A minibinder against a Cytophagales thioredoxin

The starting design is a 67-residue minibinder that sets its strands and one loop against a thioredoxin from Cytophagales. Each binding outcome described here is computed, as is each structure; none is measured.

Target sequence: MKPALKYSFIALAAAVGSAAIYLSLRDTPSTDSEVAMESVADSPASANDPNSVYLTLSDLKGNMVAMDTSKLTFINVWATWCGPCNAEMPSIQSLYERYRDNPKMAFYIVSDEAPATVQNFLQKKNYELPFYLLNGDYPGPLSGNAIPRTYMVRNGQVLAEQVGAVNWNDPQIFKFIDEQLAM

Starting design: MEEVRVEIFDENLALLAVFPYPKEKIPDLVEALKEVSDGLSVFLLSDDGDSTYFPVKDPDYPEDFGL

Co-folded model of the target and the binder:
């Protein structure tokens, strides 16, 4: 077992190294240049947008939650079984700790799973994130099949969208958020 | 012999590999991954739906991987 396992790890190591180099080059140029801020700047006035964003949410105890749509809102769509969702969650926790006391910002960490499923997941974790459950469907601007997916929203409009896992504990993300909060 | 789903991520959270692996041998896998790169992380998902995620260097990771 040991010799065969050792050779298996060596082959995996070679594949990992090549993929890591390729993916590092991809991640650097695309995120900031595709930030939806430019798209939002070109949009018609938000008052005329028929696809305004509002989620019907409950907390893990089943209490309905009202969204304050005037806040800059971080919406993360995830599931307990989603590896990439789990991979980014520590950085979401760090981002939340940075902004949790800012009254202009809100976080919604949203799953469509049953309450017991999310509660069971959390029993072995030490996250202090605002977890919510979706009641009903995602609105059109937030519809999608991929998770994780994350939106920054204000006044019913999507300001930025990220599909796939990222490290949210990132100075360029802080800069974007700080600029939005200053507006 | 119980298997778990293993997902391996690089330091940029890109998914590098997905495969089943014997639960009892996960400690050996993690030791080998540490020798490959300090920046790797792992997601484990059991058939029962229990899961855990950790960087391979995390000194606070539970000995049983939380499964």
């Amino acid at each position: 077992m040991k010799p065969a396992l050792k050779y298996s790890f060596i082959a995996l190591a070679a594949a990992v190294g090549s993929a890591a180099i390729y993916l590092s080059l991809r991640d650097t140029p695309s995120t900031d240049s595709e930030v939806a801020m430019e798209s939002v700047a070109d949009s018609p006035a938000s008052a005329n947008d028929p696809n305004s964003v509002y989620l019907t949410l409950s907390d893990l105890k089943g209490n309905m939650v009202a969204m304050d749509t005037s806040k800059l809102t971080f919406i993360n769509v995830w599931a307990t079984w989603c590896g990439p969702c789990n991979a980014e969650m520590p950085s979401i926790q760090s981002l939340y700790e940075r902004y949790r006391d800012n009254p202009k910002m809100a976080f919604y960490i949203v799953s469509d799973e049953a309450p017991a499923t999310v509660q069971n997941f959390l029993q072995k974790k030490n996250y202090e994130l605002p977890f919510y459950l979706l009641n009903g469907d995602y609105p059109g601007p937030l519809s999608g099949n991929a998770i994780p997916r994350t939106y920054m929203v204000r006044n019913g409009q999507v300001l930025a969208e990220q599909v796939g896992a990222v490290n949210w504990n990132d100075p360029q993300i802080f800069k974007f958020i700080d600029e939005q909060l200053a507006m | 012999m119980e298997e778990v789903r293993v997902e391996i991520f690089d330091e940029n959270l890109a998914l590098l590999a997905v495969f089943p692996y014997p639960k009892e041998k996960i400690p050996d896998l993690v030791e080998a991954l540490k020798e490959v790169s300090d920046g790797l992380s792992v997601f484990l998902l059991s058939d029962d739906g229990d899961s855990t995620y950790f960087p391979v260097k995390d000194p606070d990771y539970p000995e049983d991987f939380g499964l």

Binder F43 lies on target W81, C82, G83 and N86, and binder F9 covers G83, P84 and A87. Nearby, binder Y53 rests on target N86, A87 and P90, while the binder's loop residue L13 meets A87, E88, A165 and V166. On the binder's fourth strand, D50 forms a salt bridge with target K124, and S51 makes a backbone hydrogen bond to K125.

The first variant changes V to A at position 36, L to K at 40, F to L at 43 and T to E at 52. It underperforms badly in silico, with no reliable placement on the target. Of these binder residues only F43 has substantial contact, so losing its ring beside target W81 is a plausible cause, although the other substitutions could disturb the fold.

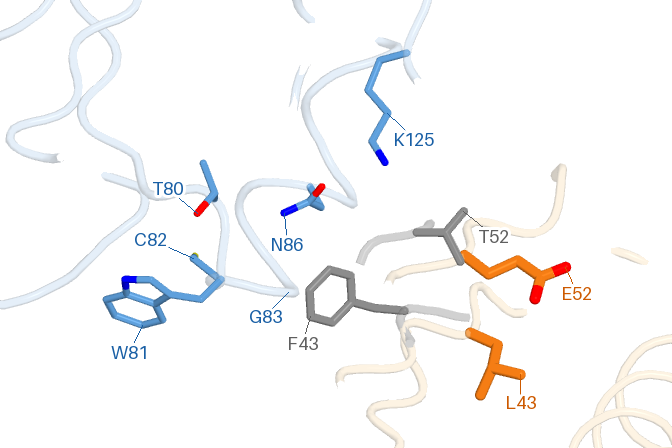
F to L at 43 and T to E at 52, laid onto the earlier pose near target W81, N86 and K125, with old side chains gray, new ones orange and target residues blue. Here and below, any dashes link polar atoms that lie close in one sampled model; the text goes by what most predictions agree on, which may be fewer bonds.

With F to K at position 9 and L to M at 40, the modelled interaction gets much weaker and no clear pose emerges. Lysine puts a flexible, charged chain where a ring covered target G83, P84 and A87, a patch with no charge to complement it. Binder L40 had no regular contact to lose.

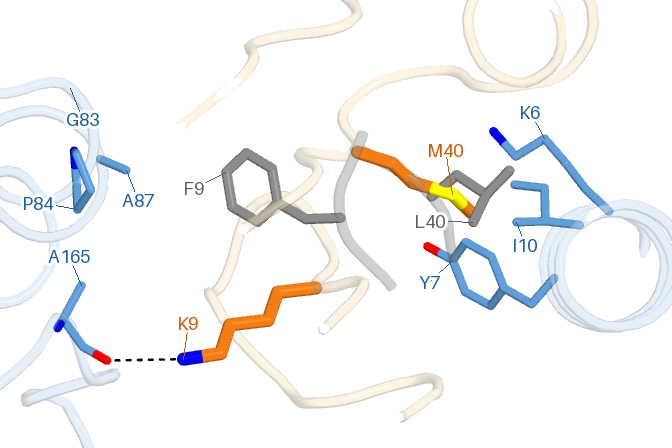
F to K at 9 and L to M at 40, with target I10, G83, P84 and A87.

Changing D to E at position 50 and Y to A at 53 is predicted to impair binding severely, leaving the pose uncertain. Glutamate keeps the charge that paired with target K124, whereas alanine removes the ring from N86, A87 and P90. The latter seems the larger disturbance, though the two are not separated.

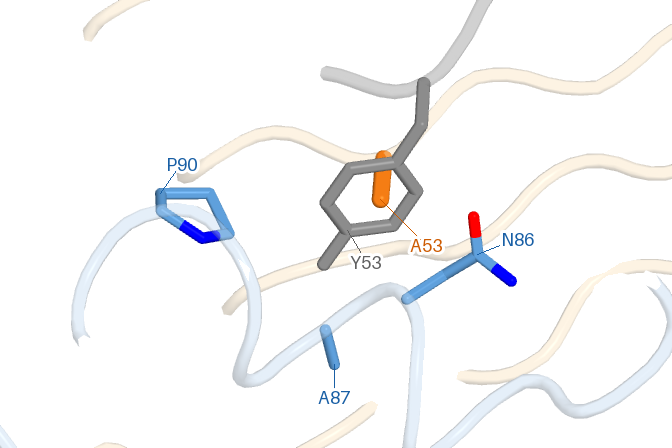
Y to A at 53, with target N86, A87 and P90.

A variant with A to D at position 14 and F to L at 43 also underperforms greatly in silico and finds no settled position. Leucine again replaces the flat ring beside target W81, and aspartate adds charge where the binder grazed the nonpolar target L23. Either could be responsible.

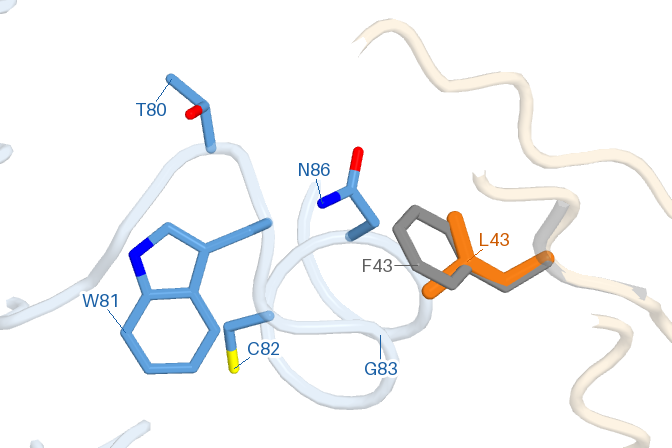
F to L at 43, laid onto the earlier pose by target W81, C82, G83 and N86.

The next variant combines F to N at position 9, A to I at 14, F to Y at 43 and G to W at 66. Its modelled interaction is far weaker, without a dependable pose. Both rings over target G83 are altered, one becoming a small amide and the other gaining a hydroxyl. Bulk also arrives at sites that only brushed target L23 and K124, so the cause stays open.

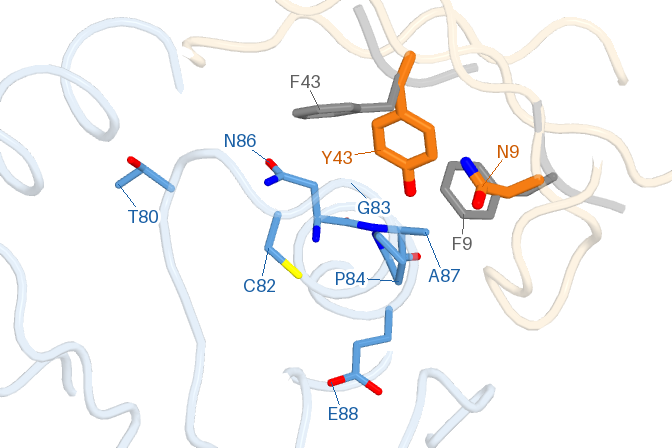
F to Y at 43 and F to N at 9, laid onto the earlier pose near target G83, P84, N86 and A87.

L to T at position 13, with A to L at 32, is predicted to impair binding heavily, and the binder cannot be placed with confidence. Shorter and more polar, threonine probably cannot span target A87, E88, A165 and V166 as leucine did. The larger residue at 32, previously without stable contact, might also crowd the binder's helix.

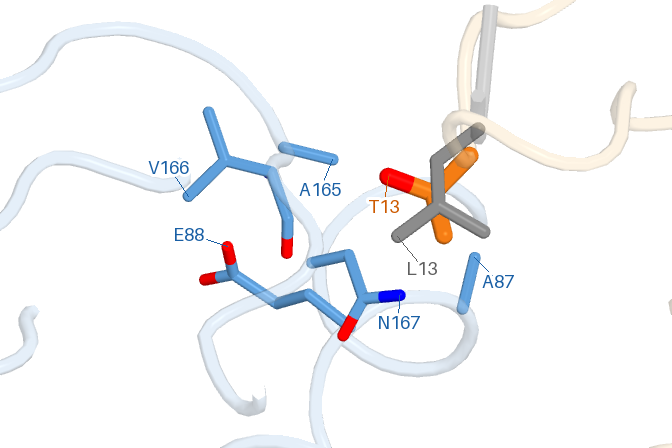
L to T at 13, laid onto the earlier pose by target A87, E88, A165 and V166.

When F goes to M at position 9, A to L at 14, L to M at 16 and L to Y at 29, the modelled interaction gets far weaker and the pose is unresolved. Methionine is hydrophobic but offers target P84 no flat face, so shape may matter here. The other three binder positions had little or no contact, and their share is unknown.

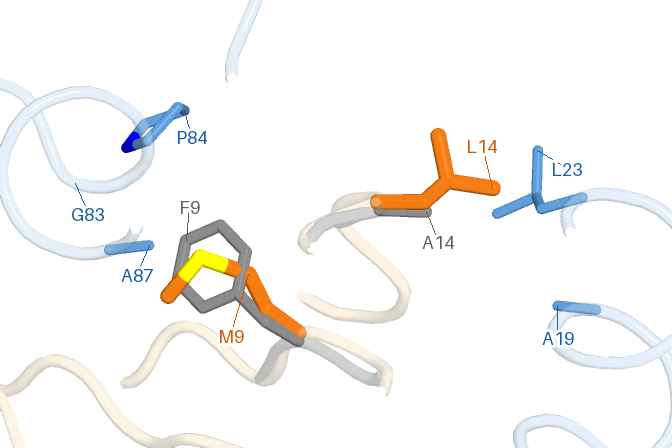
F to M at 9 and A to L at 14, laid onto the earlier pose near target L23, G83, P84 and A87.

Another variant brings F to K at position 9, L to W at 13, L to F at 16 and T to W at 52. It underperforms sharply in silico, again with no credible pose. Lysine returns to the uncharged patch at target P84, and tryptophan may be too large for leucine's place between target A87 and V166.

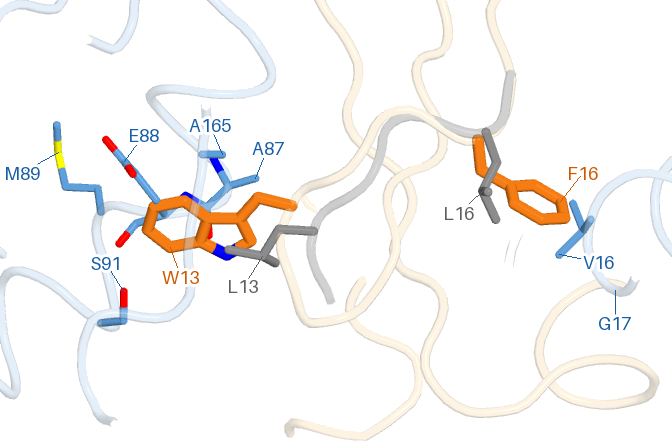
L to W at 13 and L to F at 16, laid onto the earlier pose near target G17, A87, E88 and A165.

F to L at position 9, paired with L to A at 67, is predicted to impair binding. Leucine keeps target P84 but loses G83 and A87, suggesting that it covers too little surface, and position 67 gives up a faint contact with target K124. As the pose shifts, binder E7 gains a hydrogen bond to the backbone of target G83, but binder Y53 leaves N86 and P90. The starting design remains the running best.

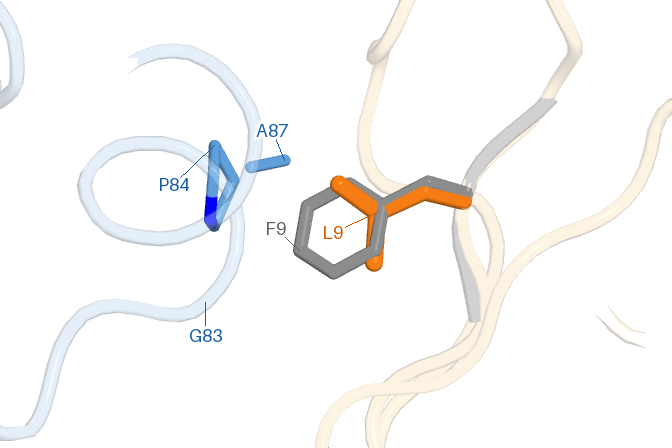
F to L at 9, with the old binder laid onto the new pose by target G83, P84 and A87.

With L to E at position 15 and T to V at 52, the modelled interaction gets stronger. The glutamate just reaches target P84, and the valine drops a slight contact with K125. The pose adjusts, and binder R5 gains a hydrogen bond to the backbone of target W81. That bond may account for the gain, perhaps helped by valine's preference for strands. Both substitutions are carried forward.

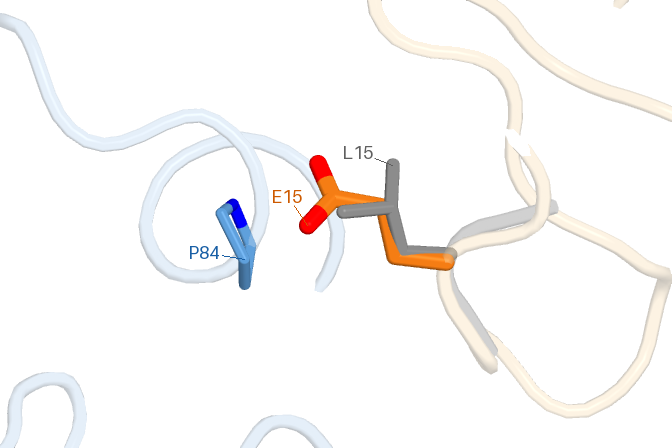
L to E at 15, with target P84.

On this background come V to A at position 36, F to M at 43, S to P at 51 and V to E at 52. The variant underperforms by a wide margin in silico and has no well-defined pose. Methionine removes the ring beside target W81. Proline lacks an amide hydrogen and tends to distort strands, which could break the backbone bond to target K125.

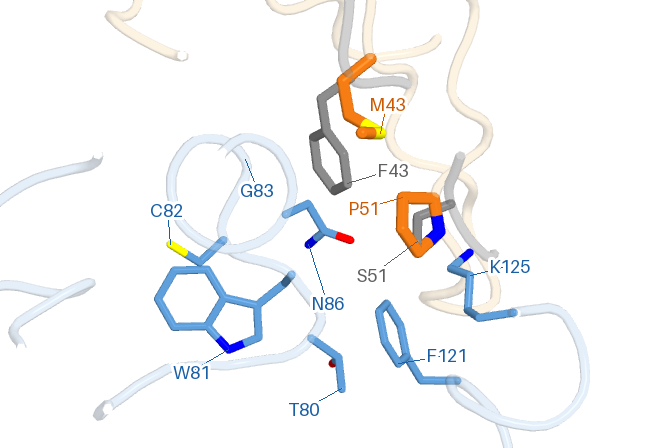
F to M at 43 and S to P at 51, laid onto the earlier pose near target W81, N86 and K125.

E to D at position 7, together with P to S at 20, is predicted to improve binding. Aspartate skims target G83 and P84 as glutamate did, and position 20 has no lasting contact before or after. The pose moves, and binder E15 settles onto target P84. These contacts explain little; removing proline may ease the binder's second strand. This variant becomes the running best.

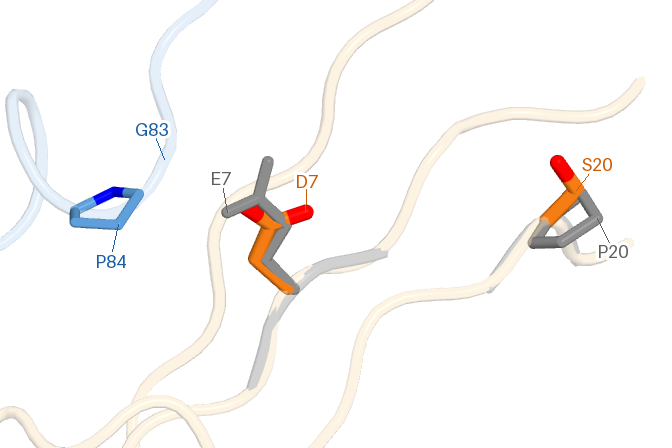
E to D at 7 and P to S at 20, with the old binder laid onto the new pose by target G83 and P84.

The following variant has S to D at position 37, P to D at 55, P to K at 62 and D to E at 64. It outperforms the running best in silico. Binder D37 now packs against target K6 and forms a salt bridge with it, while position 64 stays against target K124 but loses its salt bridge. Positions 55 and 62 remain clear of the target. In the shifted pose, binder L13 picks up target A165, and binder L16 and F19 reach Y7 and A14 on the target's N-terminal helix. The new charge pair and wider footprint may both contribute, and all four substitutions are kept.

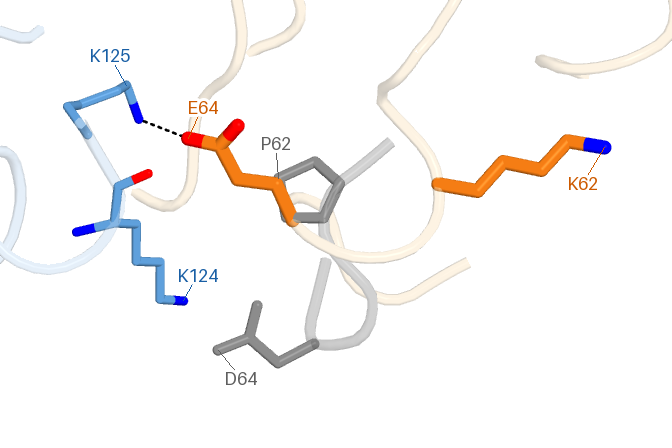
D to E at 64 and P to K at 62, with the old binder laid onto the new pose by target K124 and K125.

V to A at position 36 with F to Y at 43 makes the modelled interaction much weaker. Binder V36 by now rests on target M1, K6 and F9, and alanine trades these for target Y22. Tyrosine keeps target G83 and N86 but exchanges packing on W81 for a hydrogen bond to its backbone. The pose shifts, and binder R5 loses its own bond to that backbone, while binder F9 leaves target G83 and binder E15 leaves P84. The added hydrogen bond apparently does not repay these losses.

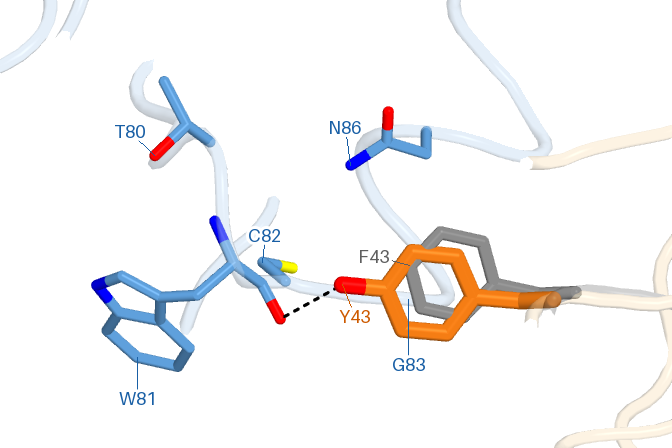
F to Y at 43, with target W81, G83 and N86.

A variant carrying P to S at position 22, V to M at 36, Y to H at 53 and E to W at 64 is predicted to impair binding greatly. Serine loses target G17, methionine retains only K6, the smaller histidine ring misses P90, and tryptophan scarcely reaches K124. With the shift in pose, binder L16, F19 and Y21 also come off the target's N-terminal helix. The loss probably reflects thinner packing at several sites.

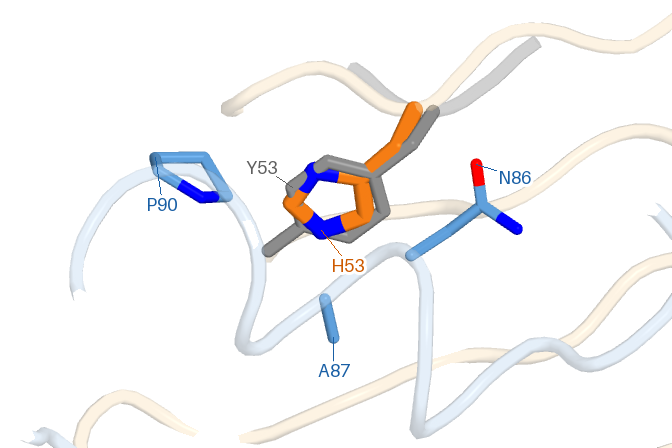
Y to H at 53, with target N86, A87 and P90.

F to L at position 9, F to V at 19, L to Y at 33 and S to D at 51 together underperform markedly in silico. The binder adopts a different pose. Position 9 leaves the patch at target P84, position 33 loses its light touch on target F9 and I10, and position 51 loses its bond to K125. Binder V19 lands on target N145 and A146 instead of A14. So broad a rearrangement cannot be traced to one substitution.

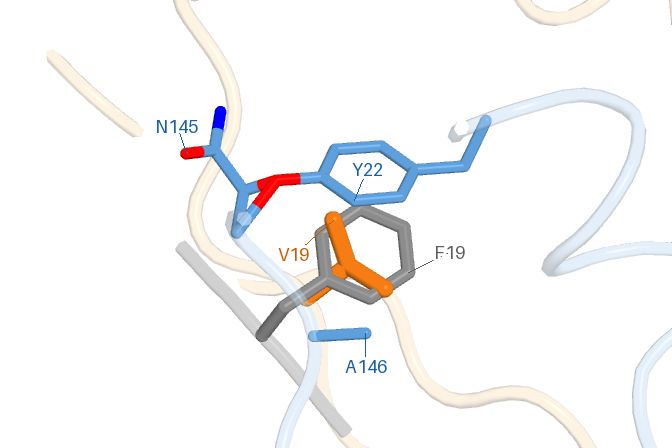
F to V at 19, with the old binder laid onto the new pose near target Y22, N145 and A146.

The overall best design carries the substitutions kept at positions 7, 15, 20, 37, 52, 55, 62 and 64. It far outperforms the starting design in silico, and its interface is confidently predicted.

Final design: MEEVRVDIFDENLAELAVFSYPKEKIPDLVEALKEVDDGLSVFLLSDDGDSVYFDVKDPDYKEEFGL

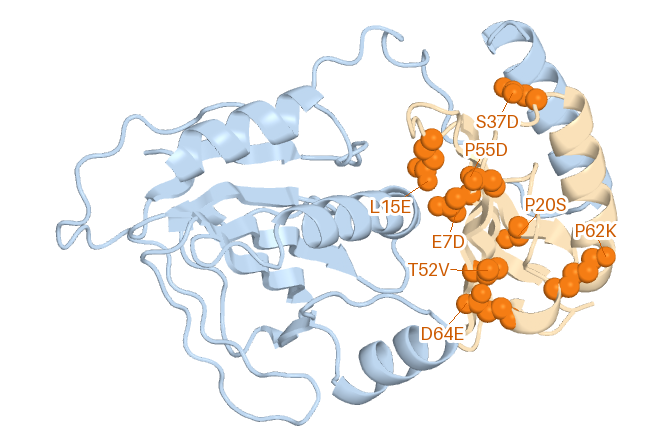
The final complex, with the target pale blue, the binder pale orange and side chains that differ from the start as orange spheres.

The predictions favor a hydrophobic, largely aromatic cover over the target surface from W81 to P90: phenylalanine at binder positions 9 and 43, tyrosine at 53 and leucine at 13. They also favor contact with the target's N-terminal helix through binder L16, F19, Y21, P22 and a compact valine at 36. Polar contacts border this packing, with an acid at binder 37 facing target K6, binder R5 bonding to the backbone of target W81, and binder S51 making a backbone bond to target K125.

The substitutions to avoid, on these predictions, are nonaromatic residues at binder 9 or 43, an added hydroxyl at 43, a smaller side chain at 53, threonine or tryptophan at 13, alanine or methionine at 36, and proline or aspartate at 51. Each appears only alongside other changes, so these preferences are inferences. Every predicted gain comes from changes around the four central hydrophobic residues that leave those residues intact.